Target, an ANTAR domain-containing protein from Nocardia: MTIYANSRSMTSSVTVEWAWRAARSEPAWRLSWLPHHLTREQARAGMELAELLGRTDSVADNQEQARADALAGALGLTVQAALSVLHQRMYDRHPRD

Starting binder, an antibody Fv: VH: QVQLQESGPGLVKPSETLSLTCSVSGGSISGYDLTWIRQPPGKGLEWVGYILLEGDIYYNPSLKSRITISVAPSKNHFSLELTSMTAADTAVYYCARIVDEDDELYMYWGQGTLVTVSS VL: DIVMTQSPVSLPVTPGEPASISCNSSQSLQKDPGFAFLDWYLQKPGQSPKLMIYLFSNRAFGVPDRFSGSGSGTDFTLKISRVEAEDVGVYYCMQMLHGLSTFGPGTRVDIK

The two are predicted to dock like this:
Amino acid sequence: MTIYANSRSMTSSVTVEWAWRAARSEPAWRLSWLPHHLTREQARAGMELAELLGRTDSVADNQEQARADALAGALGLTVQAALSVLHQRMYDRHPRD
Amino acid sequence: QVQLQESGPGLVKPSETLSLTCSVSGGSISGYDLTWIRQPPGKGLEWVGYILLEGDIYYNPSLKSRITISVAPSKNHFSLELTSMTAADTAVYYCARIVDEDDELYMYWGQGTLVTVSS
Amino acid sequence: DIVMTQSPVSLPVTPGEPASISCNSSQSLQKDPGFAFLDWYLQKPGQSPKLMIYLFSNRAFGVPDRFSGSGSGTDFTLKISRVEAEDVGVYYCMQMLHGLSTFGPGTRVDIK
């Protein structure tokens, strides 16, 4: 189990990205890496996608690609668009130099 | 309208296993976060475990090796088992369902059931 | 782990007067401006706890507007503008930033 959640927030043991309930009515949730409000289901999908795309080892198979596509689709994104946003955020936080 | 009720033994011998069931009426457990919370007499509240509507379950780290929480959606119940009971586990045990819909945020709590560990 | 503390431990009150309860966390409960992951509960004598304030400043359903929450970072306050007899009990703060939440030790409010 890598995602820890309650009725207010979602955090992860493998990514620094997180989600929180920001509003009273749906869509009530936000992700640290997207600017708009999301449903709880979409926020969970965004957390799972951030974990999947943030992995340090490259293991590609059809099931993982299909899962990444489904998660990104739930957010209205392509996998490539999501990866671009997440990669830029990693660089901005910790540009090794 | 939604009511939660804890059931199980009020008295448990040291080293035995506590088994509690939370029965829900007037509403469903499916689609909601569920919790167990306890309160030793005269002391504060302590989370025991948390069940996400997505199906993940996690436990208080101090109790983790002794806890099992399960959900029986077909019976509209969820349960707590706590092994190797000691006097430190004497507490009122509460179950709760968390509601977070349509600008309403509140918890439905059971009345609580006192569990005493008697040596 | 996030450690929660509360002060005072016991607060005797006179009906009609204001009351203030403090809660402090060992880590910031605020990851974004305007949101802090702290809830307040009231446990009246002989009853189960009830949610009073969520996300540091929002009143829960049915909670009178004499109750208000404020704070930021690690420091939070629950205020009762005019205490009523039914407000007696133990007030707990609770962090909701991490999945398994932690409660503060409680502040007992009693009529003097």

The site comprised target strand residues, including Ile3 to Asn6, Trp20 and Arg21; loop residues, including Ser7, Arg8, Trp18 and Arg24; and helical Arg40 and Arg44. Binder residues are marked HC (heavy chain) or LC (light chain) and numbered sequentially along each chain; unmarked residues are the target's. All structures and binding changes were computed, not measured in the laboratory. Each candidate was built on and compared with the reference, the best design up to that point.

The first candidate combined HC p.Tyr50Ile and HC p.Glu54Asp, and was predicted to bind more loosely than the starting reference. In CDR-H2, HC Tyr50 had lain against Asn6 and hydrogen-bonded to the Ser7 backbone, while HC Glu54 had formed a salt bridge with Arg40. The candidate could not be placed reliably on the target. Isoleucine lacks a hydroxyl and aspartate has a shorter reach, so either mutation could have contributed.

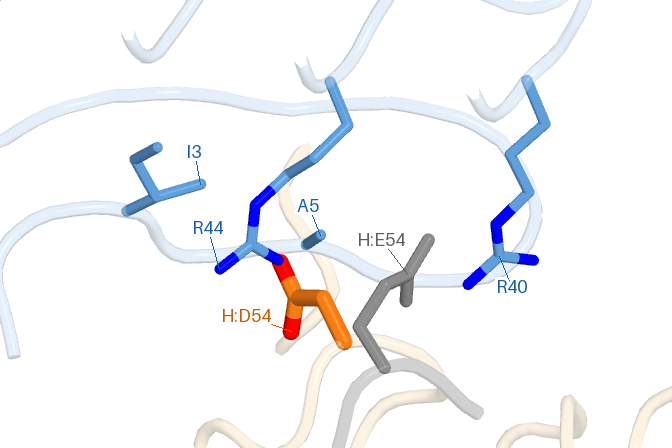
HC p.Glu54Asp overlaid on the reference pose near Ile3, Ala5, Arg40 and Arg44, with the old side chain gray, the new one orange and target residues blue. Dashes in these pictures mark polar contacts in a single prediction; a bond that most other predictions lack is treated as absent in the text.

Against the reference, HC p.Leu53Ile likely tied on binding. The CDR-H2 leucine had rested on Arg40, which isoleucine only grazed, and LC Leu100 gained contact with Tyr4. Close packing at this position appeared dispensable.

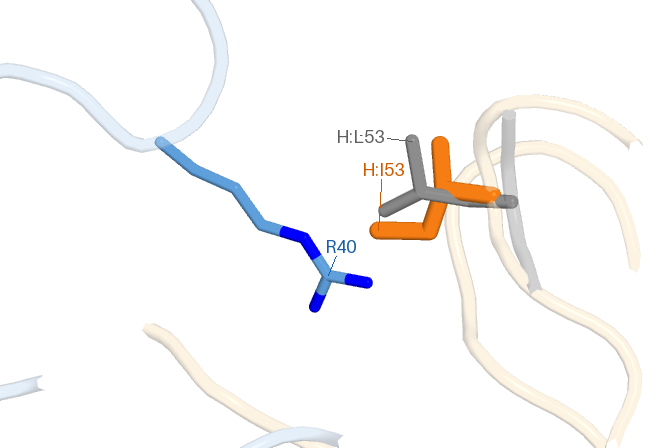
HC p.Leu53Ile beside Arg40.

LC p.Asp39Ile greatly weakened predicted binding. The CDR-L1 aspartate had formed a salt bridge with Arg8, and without it no dependable pose emerged. A hydrocarbon side chain cannot neutralize a guanidinium group, which suggested that Arg8 needed this acidic partner.

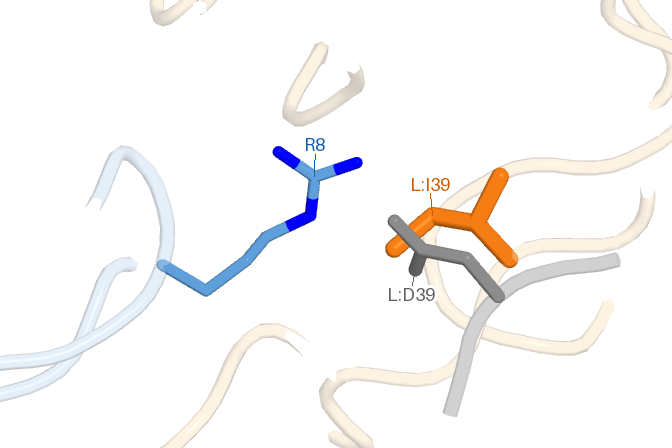
LC p.Asp39Ile overlaid on the reference pose beside Arg8.

Together, HC p.Ile98Asp and LC p.Phe35Ile likely made the binder tighter, and this candidate became the reference. In CDR-H3, HC Asp98 hydrogen-bonded to Ser7, which the isoleucine had hardly reached. In CDR-L1, LC Ile35 lay against Trp18 and Trp20, whereas the phenylalanine had met Trp20 and Ala22. Elsewhere, HC Leu105 replaced HC Asp100 in packing against Arg21, HC Glu101 approached Glu26, and HC Tyr50 lost its contacts with Asn6 and Ser7. A polar partner for the serine and a better fit against the tryptophans were both plausible causes, but were not tested separately.

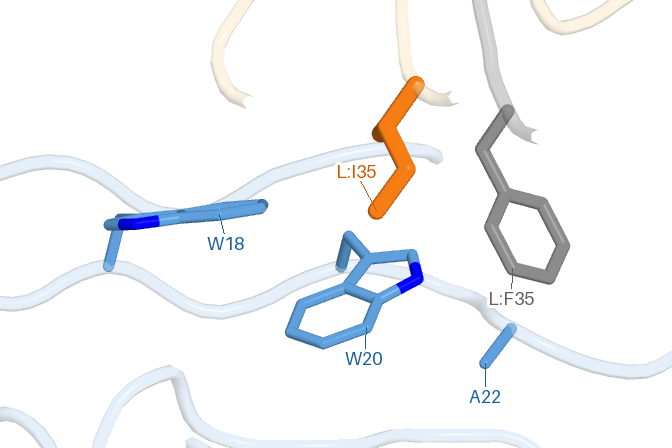
LC p.Phe35Ile with Trp18, Trp20 and Ala22.

The variant carrying LC p.Arg59Thr and LC p.Ala60Phe was predicted to engage the target as strongly as the reference did. Both positions lay in CDR-L2, at the margin of the interface. LC Arg59 had only brushed Arg24, LC Ala60 had made no lasting contact, and neither replacement made one. Small shifts elsewhere, including a new contact between LC His98 and Tyr4, had no evident net effect.

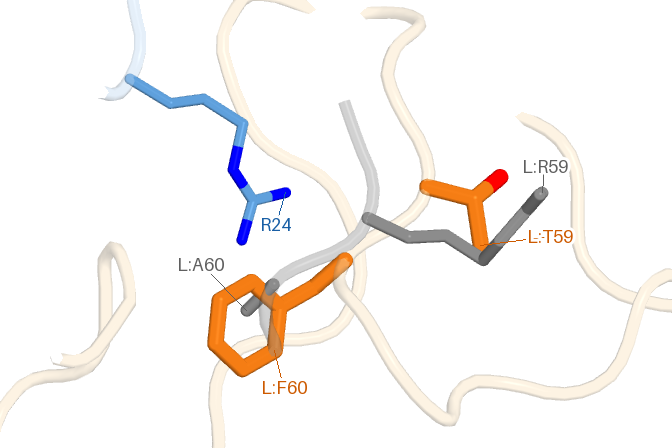
LC p.Arg59Thr and LC p.Ala60Phe, shown with Arg24.

For HC p.Glu101His, the model indicated essentially unaltered binding. The CDR-H3 glutamate had sat against the similarly charged Glu26, whereas histidine made only glancing contact with Arg21 and Arg24. A backbone hydrogen bond from LC Leu97 to Thr11 also disappeared. Separating the like charges brought no net benefit, perhaps because their repulsion had been weak.

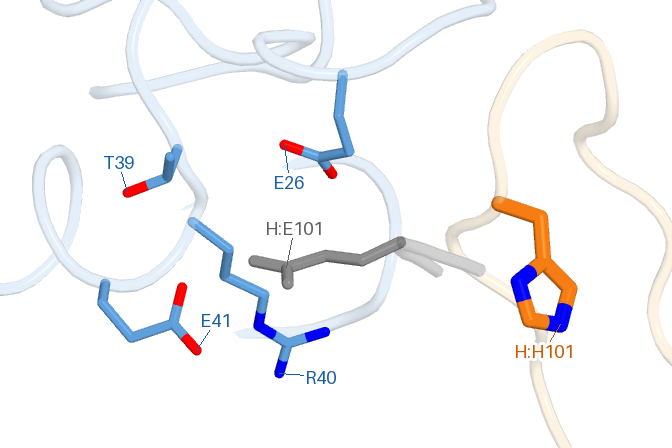
HC p.Glu101His with Glu26, Thr39, Arg40 and Glu41.

The next mutation was HC p.Glu54Ser, and the resulting binder was predicted to be looser than the reference. The salt bridge with Arg40 vanished, the serine scarcely reached Arg44, and neighboring HC Leu53 came away from Arg40. Being short and neutral, serine probably could not hold CDR-H2 against these helical arginines.

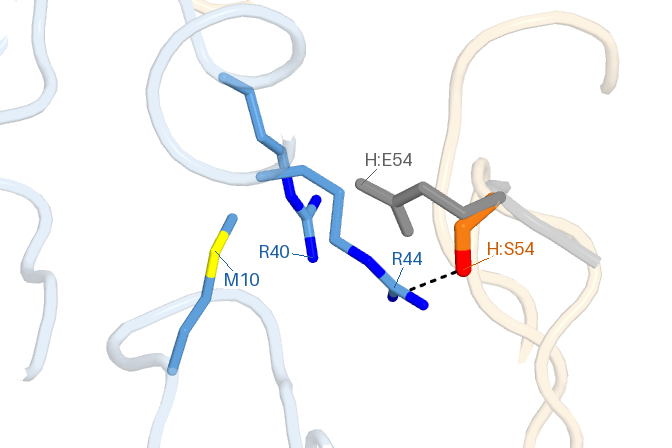
HC p.Glu54Ser with Met10, Arg40 and Arg44.

HC p.Asp100Glu likely drew level with the reference on binding. The CDR-H3 aspartate had made only marginal contact with Arg21. The longer glutamate formed salt bridges with Arg21 and Arg40, lay against Ser7 and hydrogen-bonded to Arg21 through its backbone, while HC Glu101 left Glu26 and LC Leu97 lost its bond to Thr11. The contacts did not explain why the new salt bridges yielded no gain.

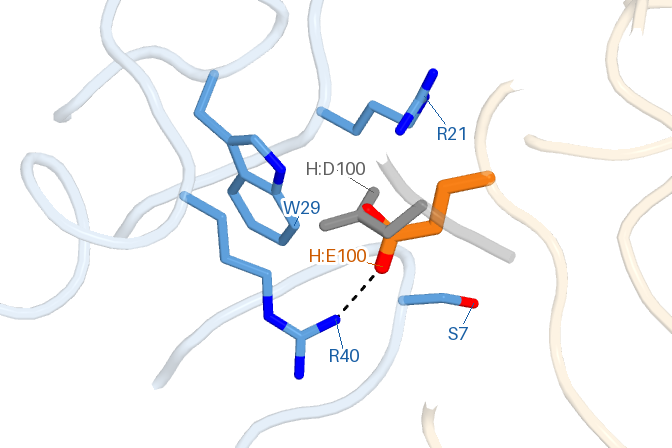
HC p.Asp100Glu with Ser7, Arg21, Trp29 and Arg40.

The predicted effect of HC p.Glu54Asp with LC p.Lys31Leu was to weaken binding sharply. HC Glu54 had paired with Arg40, and LC Lys31 in CDR-L1 had rested on Trp18; the candidate had no reliable pose. Both candidates containing HC Asp54 had now behaved this way, suggesting that charge without sufficient reach was inadequate, although each carried a second mutation.

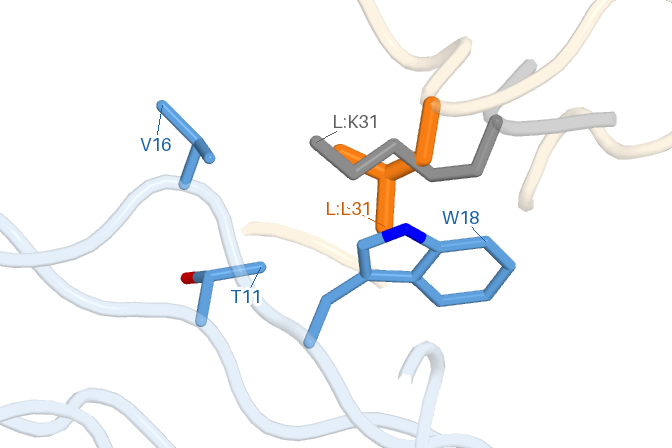
LC p.Lys31Leu with Thr11, Val16 and Trp18.

LC p.Phe37Leu likely made the binder tighter than the reference, and was carried forward. The CDR-L1 phenylalanine had contacted Arg8, Ser9, Trp18 and Trp20, while leucine kept only Trp18. However, LC Asp32 exchanged packing on Trp18 for a backbone hydrogen bond to it, LC Pro33 settled on Trp20, and HC Asp33 bonded to the Ser7 backbone. HC Glu101 also moved away from Glu26. The smaller side chain may have let the surrounding loops seat better, outweighing its own lost contacts.

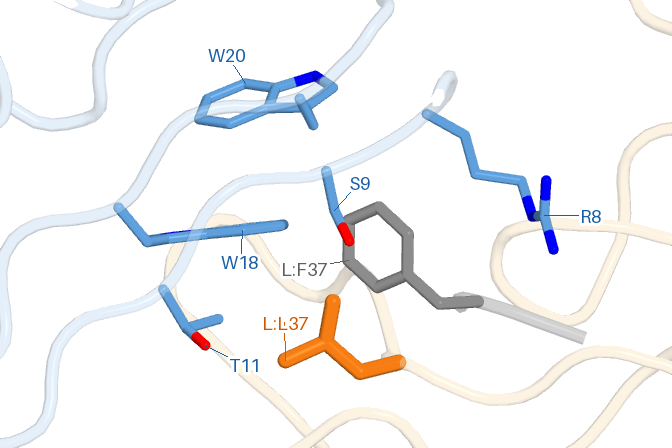
LC p.Phe37Leu with Arg8, Ser9, Thr11, Trp18 and Trp20.

With LC p.Asp32Ser and LC p.Met96Gln, the binder was expected to engage the target less strongly than the reference did. In CDR-L3, LC Gln96 hydrogen-bonded to Asn6, which methionine had only skimmed. In CDR-L1, LC Ser32 lost the backbone hydrogen bond to Trp18, and LC Pro33 lifted off Trp20. Disturbance of that loop may have outweighed the new bond, though a cost from the polar glutamine could not be excluded.

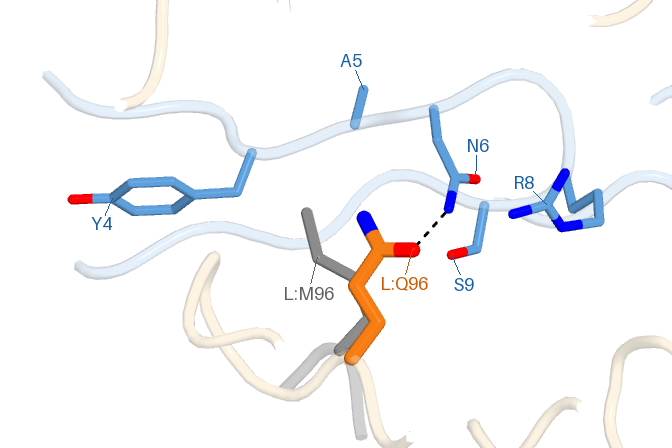
LC p.Met96Gln with Tyr4, Ala5, Asn6, Arg8 and Ser9.

Modelling of LC p.Ile35Tyr with LC p.Leu37Met indicated impaired binding. LC Tyr35 met Trp18 and Trp20 as the isoleucine had, and LC Met37 kept Trp18 while adding Ser9. No lost contact accounted for the result. It was consistent with a preference for compact, branched side chains here, since both earlier improvements had removed an aromatic ring from one of these positions.

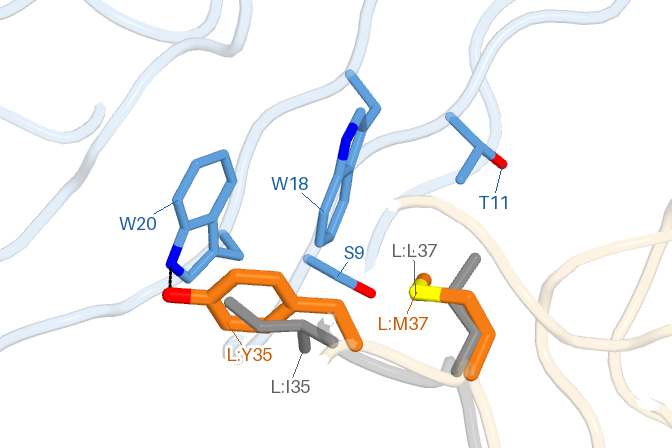
LC p.Ile35Tyr and LC p.Leu37Met with Ser9, Thr11, Trp18 and Trp20.

HC p.Leu52Asn and LC p.His98Asn were evaluated next, giving a predicted tighter binder that replaced the reference. In CDR-H2, HC Leu52 had simply rested on Ala5, whereas asparagine hydrogen-bonded to its backbone. In CDR-L3, LC Asn98 remained as peripheral to Tyr4 and Thr11 as the histidine had been. LC Lys31 gained contact with Thr11, and LC Met96 with Arg8. An amide suits an exposed strand backbone and offered the more direct explanation, but neither mutation was tested alone.

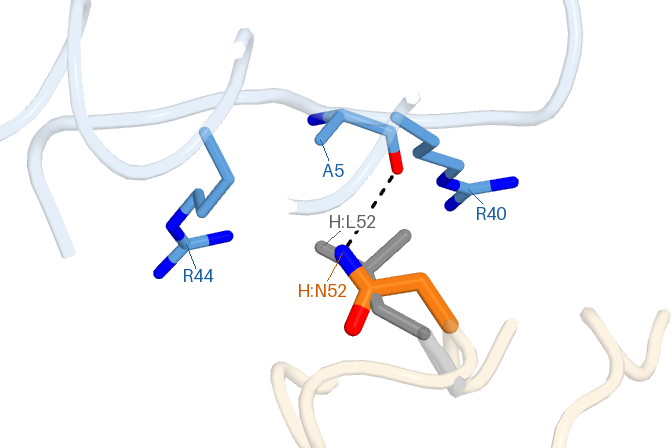
HC p.Leu52Asn with Ala5, Arg40 and Arg44.

Against the new reference, HC p.Asp103Gly likely neither won nor lost on binding. The CDR-H3 aspartate had lain against Arg24 and Ser25, while glycine instead made a backbone hydrogen bond to Arg21. Either the side chain had contributed little or the new bond compensated for it.

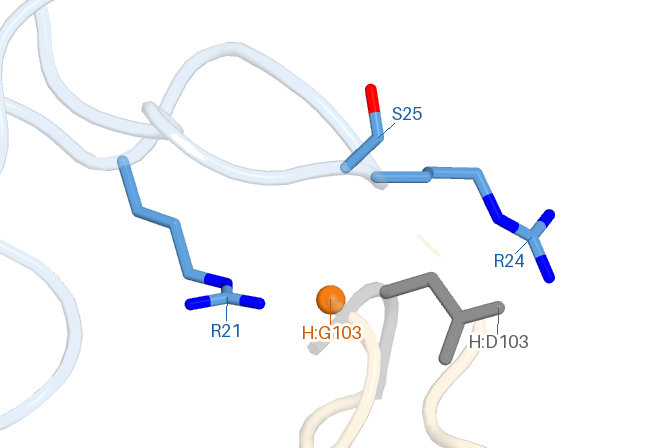
HC p.Asp103Gly with Arg21, Arg24 and Ser25.

Pairing HC p.Asp102Asn with LC p.Lys31Leu weakened computed binding. HC Asp102 in CDR-H3 had been only loosely associated with Arg24 and Glu26, and asparagine made no persistent contact. LC Leu31 kept Trp18 but lost Thr11. Along CDR-L1, LC Asp32 reverted from backbone bonding to packing against Trp18, LC Pro33 left Trp20, and LC Leu37 left Trp18. This loosening pointed toward the LC mutation, although the lost HC charge might also have mattered.

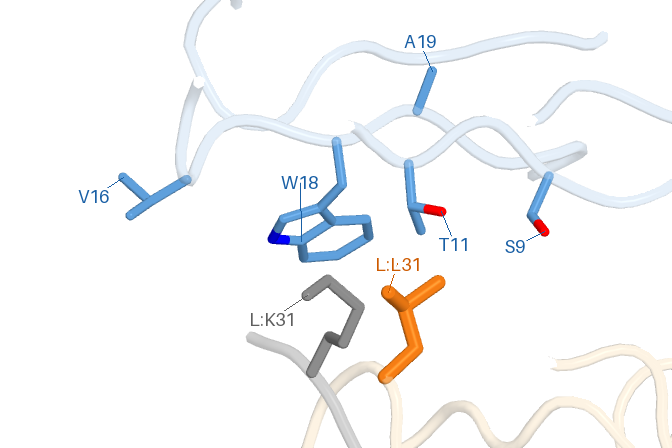
LC p.Lys31Leu with Ser9, Thr11, Val16, Trp18 and Ala19.

LC p.Tyr54Arg likely made the binder much looser than the reference. The framework tyrosine had packed against Arg8, and arginine kept that contact but brought a positive charge beside it. HC Asp33 gained contacts with Ser7 but lost its salt bridge with Arg40, HC Glu54 left Arg44, and HC Asp98 lost its hydrogen bond to Ser7. Repulsion at Arg8 probably unsettled the wider interface.

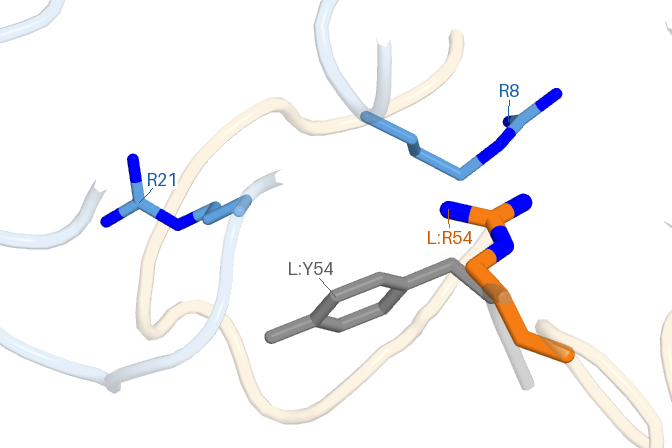
LC p.Tyr54Arg with Arg8 and Arg21.

The variant with HC p.Tyr58Phe and LC p.Lys31Leu was predicted to engage the target far less strongly than the reference did. In CDR-H2, HC Phe58 kept the tyrosine's contact with Tyr4 and added Met1. LC Leu31 retained Thr11 and Trp18, yet LC Asp32, LC Pro33 and LC Leu37 again lost the same interactions with the tryptophans. This recurrence implicated the leucine in disturbing CDR-L1. The missing hydroxyl might have added to the cost, but the contacts did not explain the size of the decline.

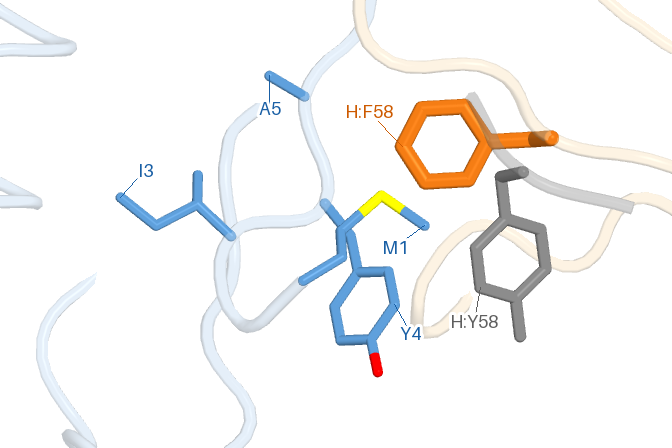
HC p.Tyr58Phe with Met1, Ile3, Tyr4 and Ala5.

The best design overall carried HC p.Leu52Asn, HC p.Ile98Asp, LC p.Phe35Ile, LC p.Phe37Leu and LC p.His98Asn. It had a confidently modelled interface and was predicted to bind far better than the starting Fv.

Final binder: VH: QVQLQESGPGLVKPSETLSLTCSVSGGSISGYDLTWIRQPPGKGLEWVGYINLEGDIYYNPSLKSRITISVAPSKNHFSLELTSMTAADTAVYYCARDVDEDDELYMYWGQGTLVTVSS VL: DIVMTQSPVSLPVTPGEPASISCNSSQSLQKDPGIALLDWYLQKPGQSPKLMIYLFSNRAFGVPDRFSGSGSGTDFTLKISRVEAEDVGVYYCMQMLNGLSTFGPGTRVDIK

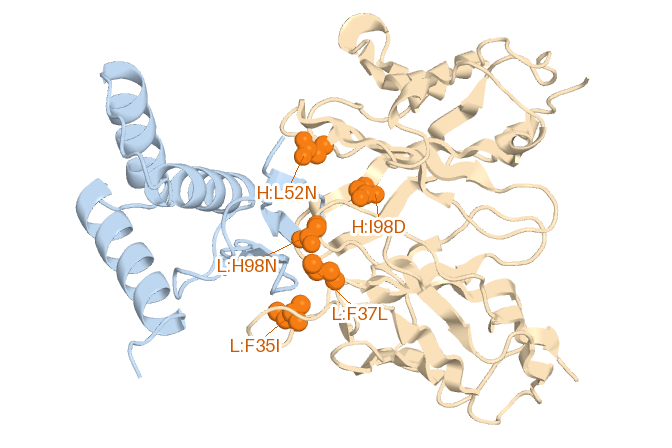
The final complex, with the target pale blue, the binder pale orange and side chains that differ from the start shown as orange spheres.

Overall, the predictions favored acidic partners for the target's arginines. In the final design, Arg8 formed salt bridges with LC Asp39 and HC Asp98 and lay against LC Tyr54; Arg40 paired with HC Asp33 and HC Glu54; and Arg44 paired with HC Asp56. Along Ala5 to Ser7, the favored designs offered short hydrogen-bonding side chains, HC Asn52 and HC Asp98, though each arrived with another mutation. Trp18 and Trp20 were best served by branched aliphatic residues, LC Leu37 and probably LC Ile35, with LC Lys31, LC Asp32 and LC Pro33 left intact. Mutations at HC 53, 100, 101 and 103 and at LC 59 and 60 made little difference. The predictions argued most clearly against removing the acid at LC 39 or placing a positive charge beside Arg8, and also against shortening HC Glu54, restoring aromatic bulk to CDR-L1 or introducing leucine at LC 31, which appeared only in candidates with weaker predicted binding.